Q: The target is a glutaredoxin family protein from the Parcubacteria group, and the binder is a nanobody, numbered sequentially along its chain.

Target: MASVVIYTSPTCHFCHMAKEFFAEHNVEYEERDVASNPEFAREVVERSGQMGVPVVFVTKNGGEEEMVVGFDEARLREVLNIQE

Starting nanobody: EVQLVESGGGLVQPGGSLRLSCAASGFTFSNYISAWFRQAPGKEREGVSGIESGSGSTYYADSVKGRFTISSDNAKNTVYLQMNSLRPEDTAVYYCARLGFPVVKPLNEDFYPYWGKGTLVTVSS

This is the structural model for those sequences.
């Protein structure tokens, strides 16, 4: 069973789009708000090399971690095995 | 390889002015926040000023309001701190920090993962 973590901020339009995508496809996720939590703000940059949001991490049952920078719907479908 | 490089520090007499610059490379976010922090010898580092590139909102510590002005030139990926009416207590190493999204407390150093190496400002007779 895969786990999903998404780093977001309240004013991020693509973050809202990503969360709507997850809801539409019944994907459970943990949201980490970078605007209010300094630890998450540092963490997303350290993990992704990116200073922007959204950033999505999908950890598969074997412990393999996939990173999706931005709201890349095609990549998210592939990583999460979501068919049309 | 995000790099932040401060410049413009130096020795100045009380009442004088200096303009600090923070040039960023490897960092190309259209909506970012930049902040200046300073640390005097033996003291904790403190927030000085911050600016959001998108909204243009600016933030100042009470100790510098009315004397310091922060601004940005997004085309040059550079943020400036104009320091006027300088006092001996402004003596410190000044650091710039940057983040690719706004935060609720822009002068809280714990939000910032990227820092310049600092530029020394000495205000003395």

A: Every structure and every effect on binding described here comes from computation, not from measurement.

Q: The first mutant combines Val104Asp and Asn108Asp in the binder's CDR3 loop. Val104 rests against the target's Ala35, their backbones hydrogen-bonded, while Asn108 only grazes Pro38. How does it fare?

A: It outperforms the starting design in silico and becomes the parent. Asp104 keeps both interactions with Ala35 and also reaches the target's Ser36, while Asp108 has no lasting contact. Aspartate may suit the polar edge of this target loop, though this mutant cannot separate the two mutations.

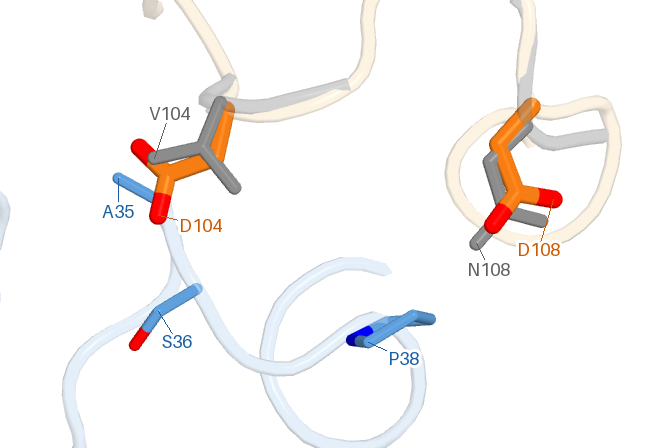
Val104Asp and Asn108Asp with target Ala35, Ser36 and Pro38, showing old side chains in gray, new ones in orange and target residues in blue. Here and below, any dashes link polar atoms that lie close in one sampled model; the text counts only contacts that most of the models share.

Q: What about Phe101Pro with Pro113Phe, both in CDR3? Phe101 nestles among the target's Val34, Ala41, Val44, Met51, Gly52 and Val53, and Pro113 lies against Arg42 and Val45 on a target helix.

A: This pair underperforms the parent by a wide margin, and no reliable binding pose emerges. Proline probably cannot fill the hydrophobic pocket that holds the phenyl ring, and a ring at 113 may crowd the helix. Either could be responsible.

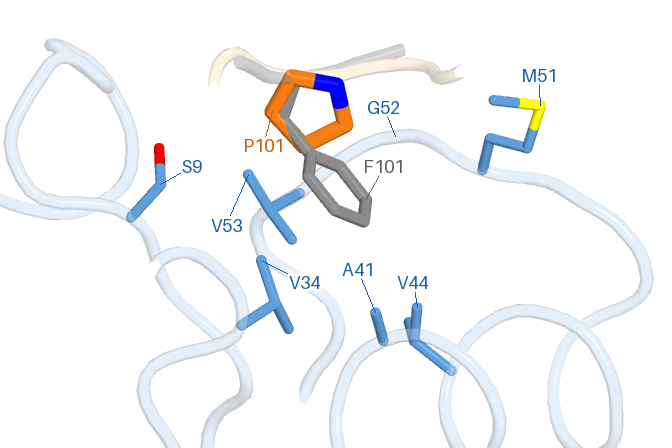
Phe101Pro among target Val34, Ala41, Val44, Met51 and Val53.

Q: In CDR1, Phe29 covers the target's Met51 and Gly52, while Tyr112 in CDR3 has no consistent contact. What happens with Phe29Asp and Tyr112His?

A: The mutant heavily underperforms in silico and cannot be placed on the target with confidence. A charge beside the nonpolar methionine is a plausible cause, although His112 may contribute.

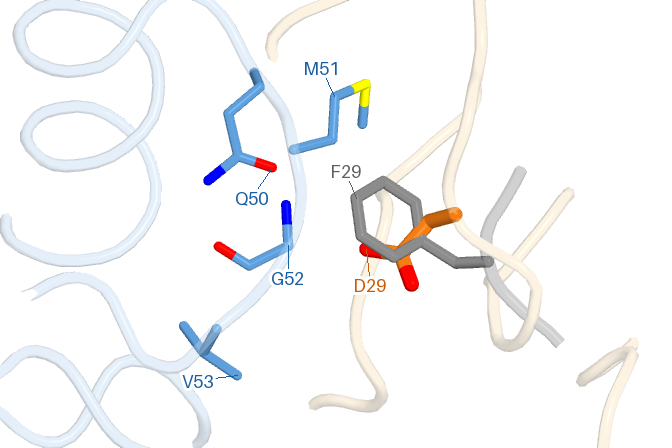
Phe29Asp beside target Gln50, Met51, Gly52 and Val53.

Q: Next are Asp110Ser and Phe111Tyr in CDR3. Asp110 just brushes the target's Pro38 and Arg42, and Phe111 lies along Ala35, Ser36, Asn37 and Pro38. What is predicted?

A: Together they outperform the parent, and both are carried forward. The Ser110 backbone hydrogen-bonds to Arg42. Tyr111 sits against Ala35, Pro38 and Ala41 and forms a hydrogen bond to the Ala35 backbone. Its hydroxyl plausibly anchors a ring that already fits, but the gain belongs to the pair.

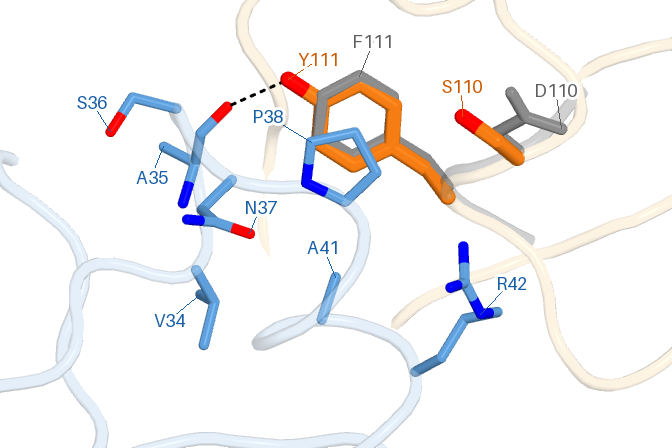
Phe111Tyr and Asp110Ser with target Ala35, Pro38, Ala41 and Arg42.

Q: Suppose Phe27Val, in CDR1, is paired with Tyr111Arg. Phe27 leans on the target's Met51, and Tyr111 has the contacts just described.

A: That mutant underperforms badly in silico, leaving no trustworthy pose. Two aromatic rings go at once: valine may be too short to reach Met51, and flexible, charged arginine may suit the alanine and proline surface poorly.

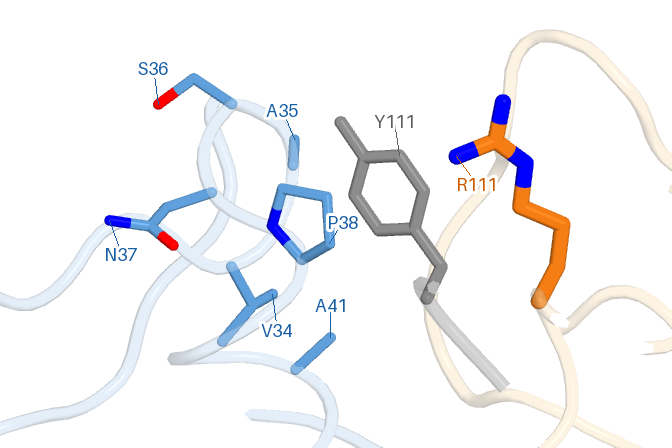
Tyr111Arg near target Ala35, Pro38 and Ala41.

Q: And Phe101Tyr alone, at the ring enclosed by the target's Val34, Val44, Met51 and their neighbors?

A: It greatly underperforms the parent, and its placement is uncertain. Only a hydroxyl is added, which suggests that the pocket has no room for it or no hydrogen-bond partner to offset its burial.

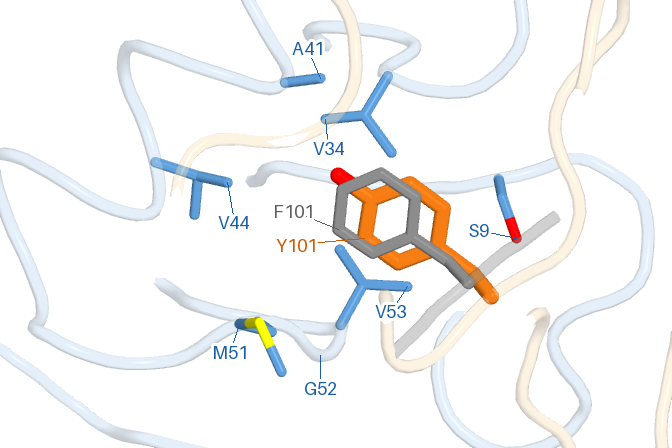
Phe101Tyr among target Ser9, Val34, Val44, Met51 and Val53.

Q: How about Tyr111Ala with Pro113Leu? The tyrosine touches the target's Ala35, Pro38 and Ala41, and the proline touches Arg42 and Val45.

A: In silico the pair underperforms severely, with no dependable pose. Alanine has neither ring nor hydroxyl, and leucine lacks proline's restraint on the backbone, so lost packing, a looser loop or both could explain it.

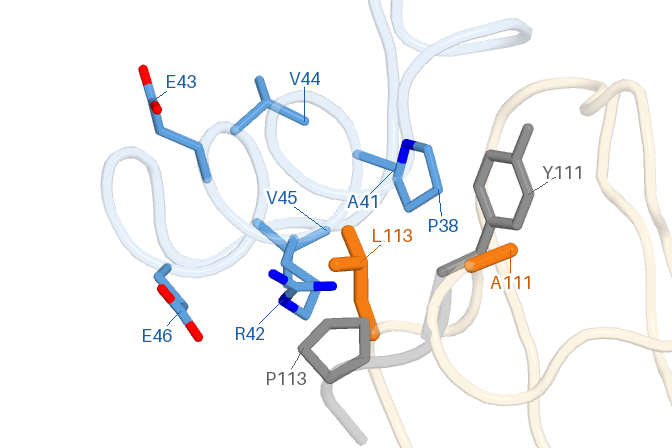
Tyr111Ala and Pro113Leu, laid onto the parent's pose, near target Pro38, Ala41, Arg42 and Val45.

Q: Phe29 meets the target's Met51 and Gly52, and Val103 in CDR3 rests on Ala35. What do Phe29His and Val103Ser do?

A: They leave the mutant far underperforming its parent, and the new contacts cannot be assigned. Both swap a nonpolar side chain for a more polar one, which likely weakens hydrophobic packing at one site or both.

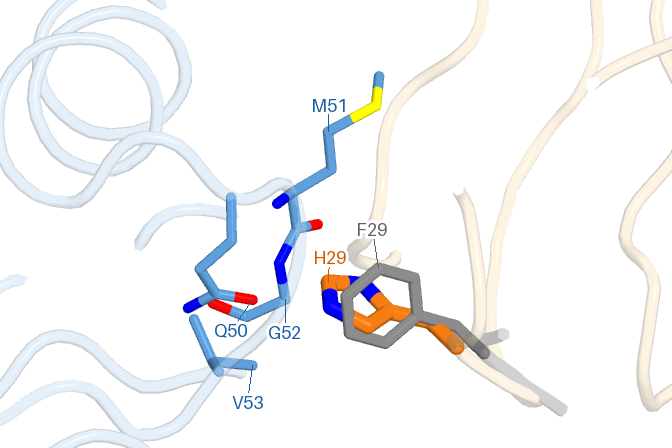
Phe29His, overlaid on the parent's pose, beside target Met51 and Gly52.

Q: What of Val103Leu with Tyr112Leu? Val103 contacts the target's Ala35, and in this parent Tyr112 skims Arg42.

A: The mutant underperforms sharply in silico and has no convincing pose. Those modest contacts hardly explain so large a loss. Perhaps one or both residues help shape CDR3.

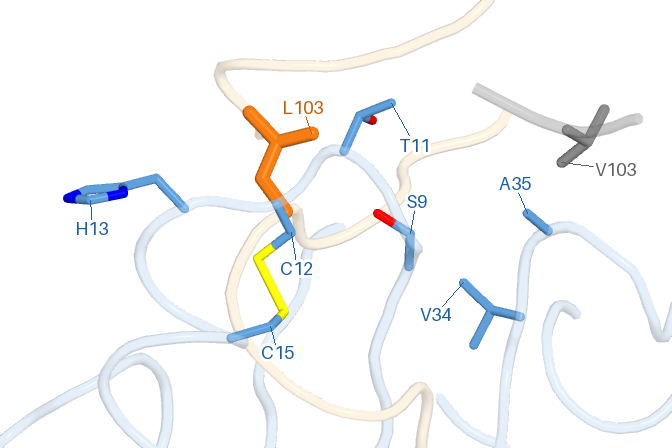
Val103Leu, placed on the parent's pose, near target Thr11, Val34 and Ala35.

Q: Asp104Val and Tyr111Phe restore two starting residues. Asp104 touches the target's Ala35 and Ser36, and Tyr111 hydrogen-bonds to the Ala35 backbone. How does that compare?

A: It underperforms the parent. Val104 keeps the contacts that aspartate makes. Phe111 loses the hydrogen bond and the Ala41 contact, lying along Ala35 through Pro38 again. This fits a useful role for the hydroxyl, but the mutation at 104 could also account for the drop.

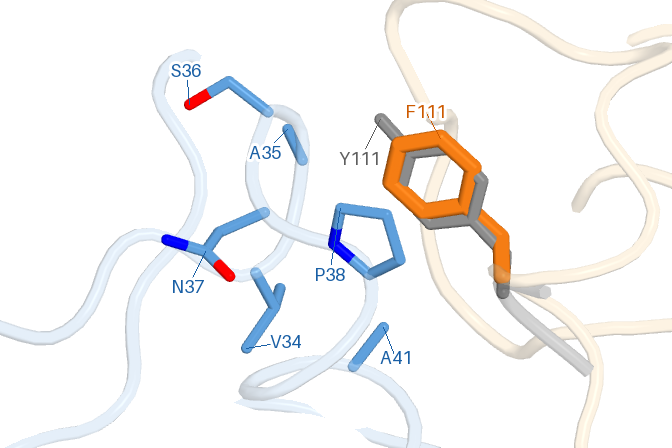
Tyr111Phe with target Ala35, Ser36, Asn37, Pro38 and Ala41.

Q: Then Ser110Thr with Tyr111Leu? Ser110 bonds through its backbone to the target's Arg42, and Tyr111 spans Ala35, Pro38 and Ala41.

A: By a large margin, it underperforms in silico, and the pose is unresolved. Leucine offers neither a flat ring nor a hydroxyl, which may be the problem, though threonine's branch could also strain the loop.

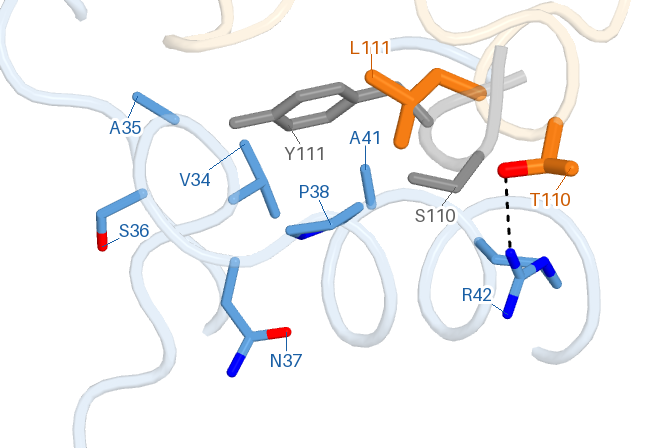
Tyr111Leu and Ser110Thr near target Ala35, Pro38, Ala41 and Arg42.

Q: What does Phe101Val do by itself, in the target pocket lined by Val34, Ala41, Val44 and Val53?

A: It underperforms the parent drastically, without a credible pose. Valine is hydrophobic but probably too small to span the pocket. Taken with the tyrosine result, this suggests that both size and nonpolar character matter.

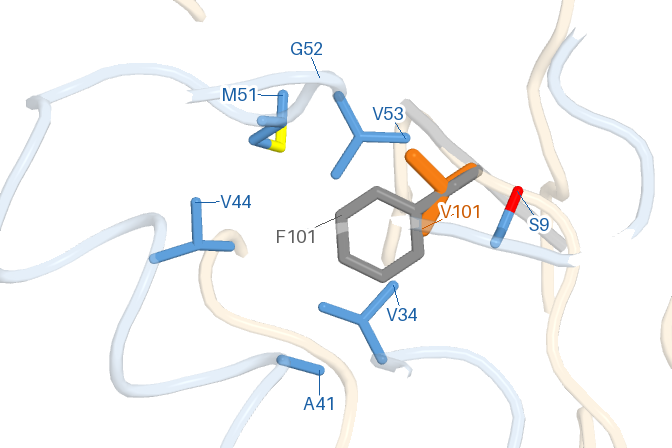
Phe101Val among target Val34, Ala41, Val44, Met51 and Val53.

Q: And Tyr111Lys alone, replacing the ring that lies on the target's Ala35, Pro38 and Ala41?

A: Lysine strongly underperforms tyrosine in silico, and the binder finds no clear position. Here the loss traces to 111 alone. Lysine can donate hydrogen bonds, but a flexible, charged chain seems a poor substitute for a ring on this largely nonpolar patch.

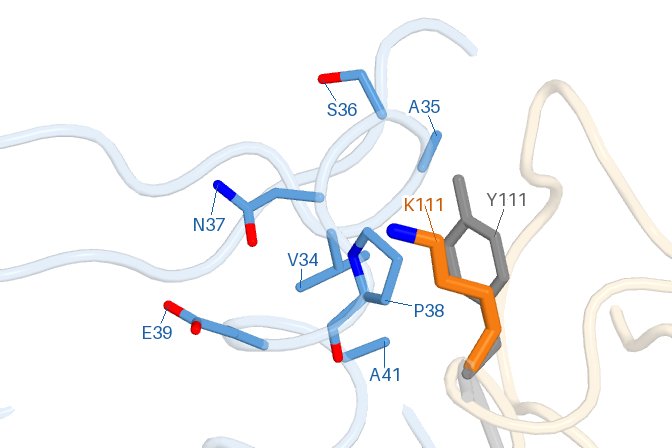
Tyr111Lys, laid onto the parent's pose, near target Ala35, Pro38, Glu39 and Ala41.

Q: Tyr112 makes only glancing contact with the target's Arg42. How does Tyr112Trp fare?

A: It outperforms the parent in silico and takes its place. Trp112 still only grazes Arg42, and the binder's Val103 loses its packing against Ala35, so the contacts do not explain the gain. The larger ring might support the conformation of CDR3.

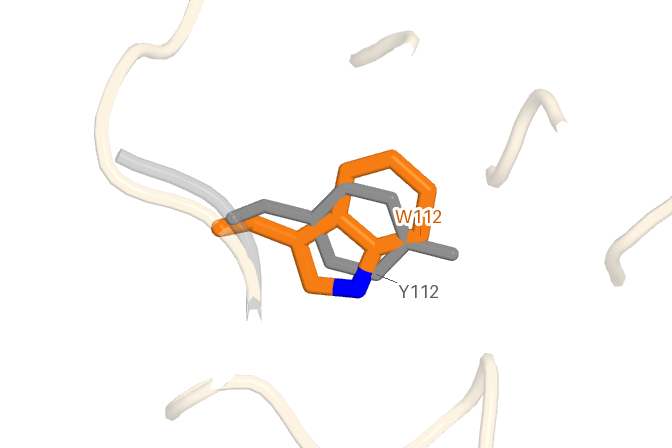
Tyr112Trp, with no target residue close enough to be drawn.

Q: Val103 now just brushes the target's Val34 and Ala35, while Pro113 still sits on Arg42 and Val45. What follows from Val103Phe with Pro113Tyr?

A: The result far underperforms the parent, with no reliable pose to inspect. Either ring may be too bulky for its site, and losing proline may loosen the loop.

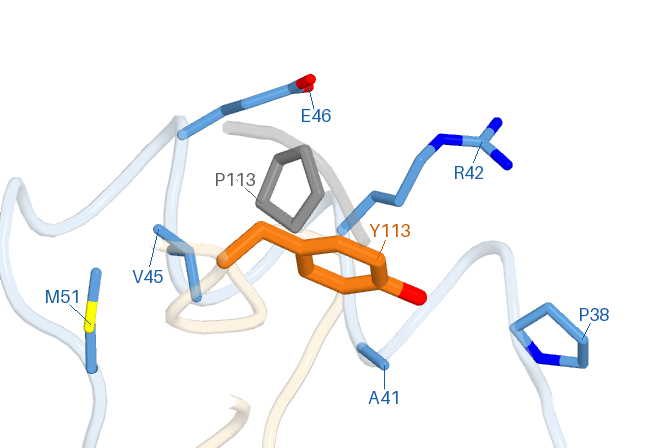
Pro113Tyr, overlaid on the parent's pose, near target Arg42, Val45 and Glu46.

Q: What about Ser110Ala, at the residue whose backbone hydrogen-bonds to the target's Arg42?

A: It roughly matches the parent in silico, so serine stays. Ala110 gives up that bond and settles against the target's Pro38, while the backbone of the binder's Trp112 gains a bond to Arg42. These shifts may offset each other, and the serine hydroxyl appears dispensable.

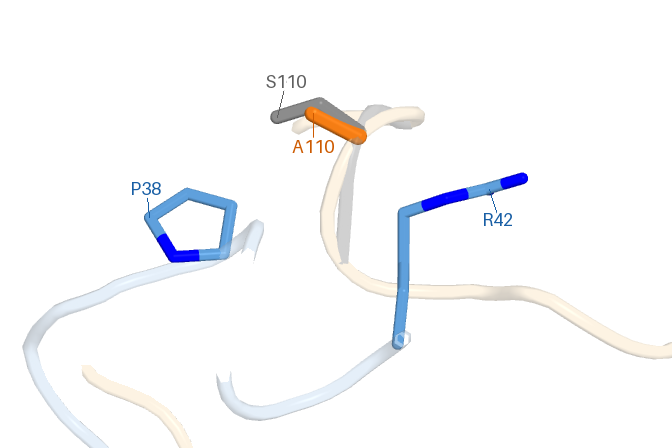
Ser110Ala with target Pro38 and Arg42.

Q: Leu99 in CDR3 lightly touches the target's Val45 and Met51. What is the effect of Leu99Pro?

A: The mutant underperforms steeply, and no pose stands out. Such light contacts say little about why. Proline may distort the adjoining binder backbone, where Gly100 hydrogen-bonds to Met51 and Phe101 enters the pocket.

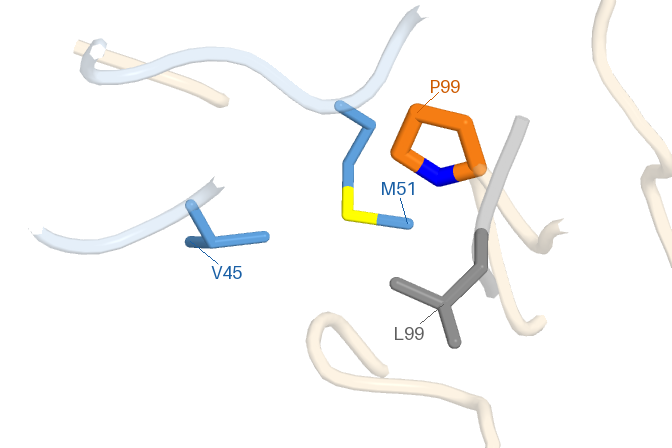
Leu99Pro with target Val45 and Met51.

Q: How does Asp104Val do on its own? Asp104 rests on the target's Ala35 and Ser36 and shares a backbone hydrogen bond with Ala35.

A: Valine underperforms aspartate in silico. It keeps all those contacts, so they do not account for the difference. Aspartate may be better solvated at this edge or may favor a better loop shape.

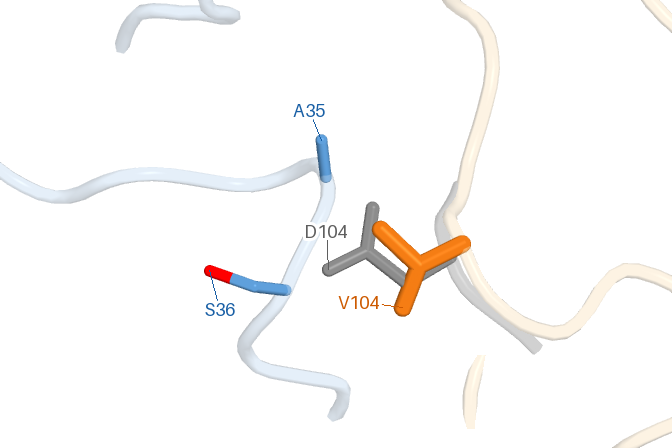
Asp104Val with target Ala35 and Ser36.

Q: And Val103Trp, where the valine only skims the target's Val34 and Ala35?

A: It underperforms the parent by a long way and cannot be confidently positioned. Tryptophan is probably too large. Mutants carrying serine, leucine or phenylalanine here also fare poorly, each with a second mutation, which is consistent with a need for valine's compact, nonpolar shape.

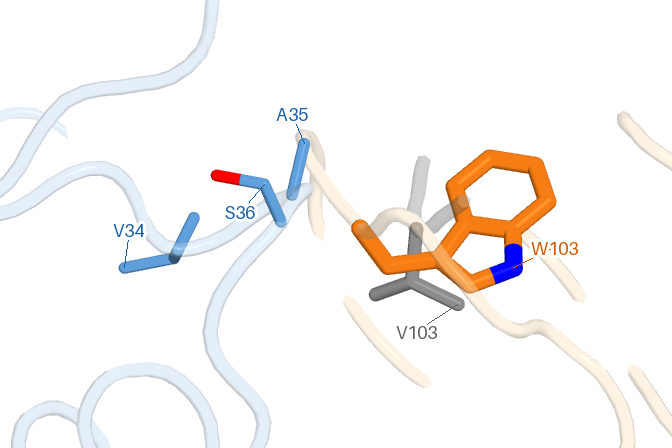
Val103Trp, placed on the parent's pose, near target Val34, Ala35 and Ser36.

Q: Which design is best overall?

A: The one carrying Val104Asp, Asn108Asp, Asp110Ser, Phe111Tyr and Tyr112Trp. It far outperforms the starting nanobody in silico, and its interface is predicted with moderate confidence.

Final nanobody: EVQLVESGGGLVQPGGSLRLSCAASGFTFSNYISAWFRQAPGKEREGVSGIESGSGSTYYADSVKGRFTISSDNAKNTVYLQMNSLRPEDTAVYYCARLGFPVDKPLDESYWPYWGKGTLVTVSS

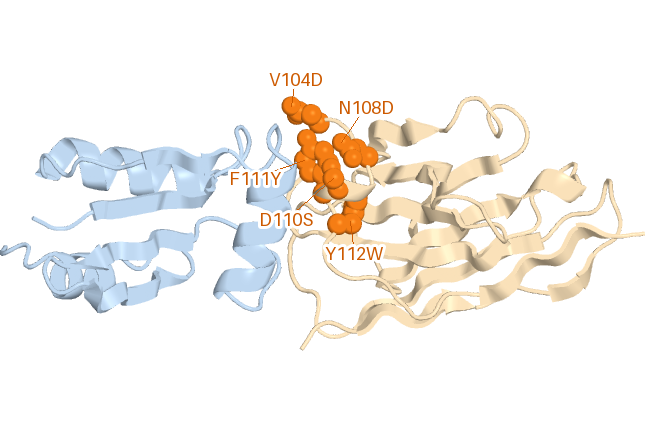
The final complex, with the target pale blue, the binder pale orange and the side chains that differ from the start as orange spheres.

Q: So what does this target want from a binder?

A: The predictions favor phenylalanine at binder position 101, filling the hydrophobic pocket between the target's helix and loops. They favor tyrosine at 111, with its ring on the target's Pro38 and Ala41 and a hydrogen bond to Ala35. Around these, the binder's framework Val2 and CDR1 Phe27 and Phe29 cover the target's Met51, and Pro113 meets the helix. Keeping those two rings and the proline looks prudent, though the evidence comes only from double mutants.

Backbone hydrogen bonds link binder positions 100, 104 and 110 to the target's Met51, Ala35 and Arg42, respectively. Aspartate is preferred over valine at 104, serine or alanine serves at 110, and tryptophan is preferred over tyrosine at 112 despite scant contact. The predictions disfavor shrinking Phe101 or adding a hydroxyl to it, losing the ring at 111, placing a bulky residue at 103, and putting proline at 99.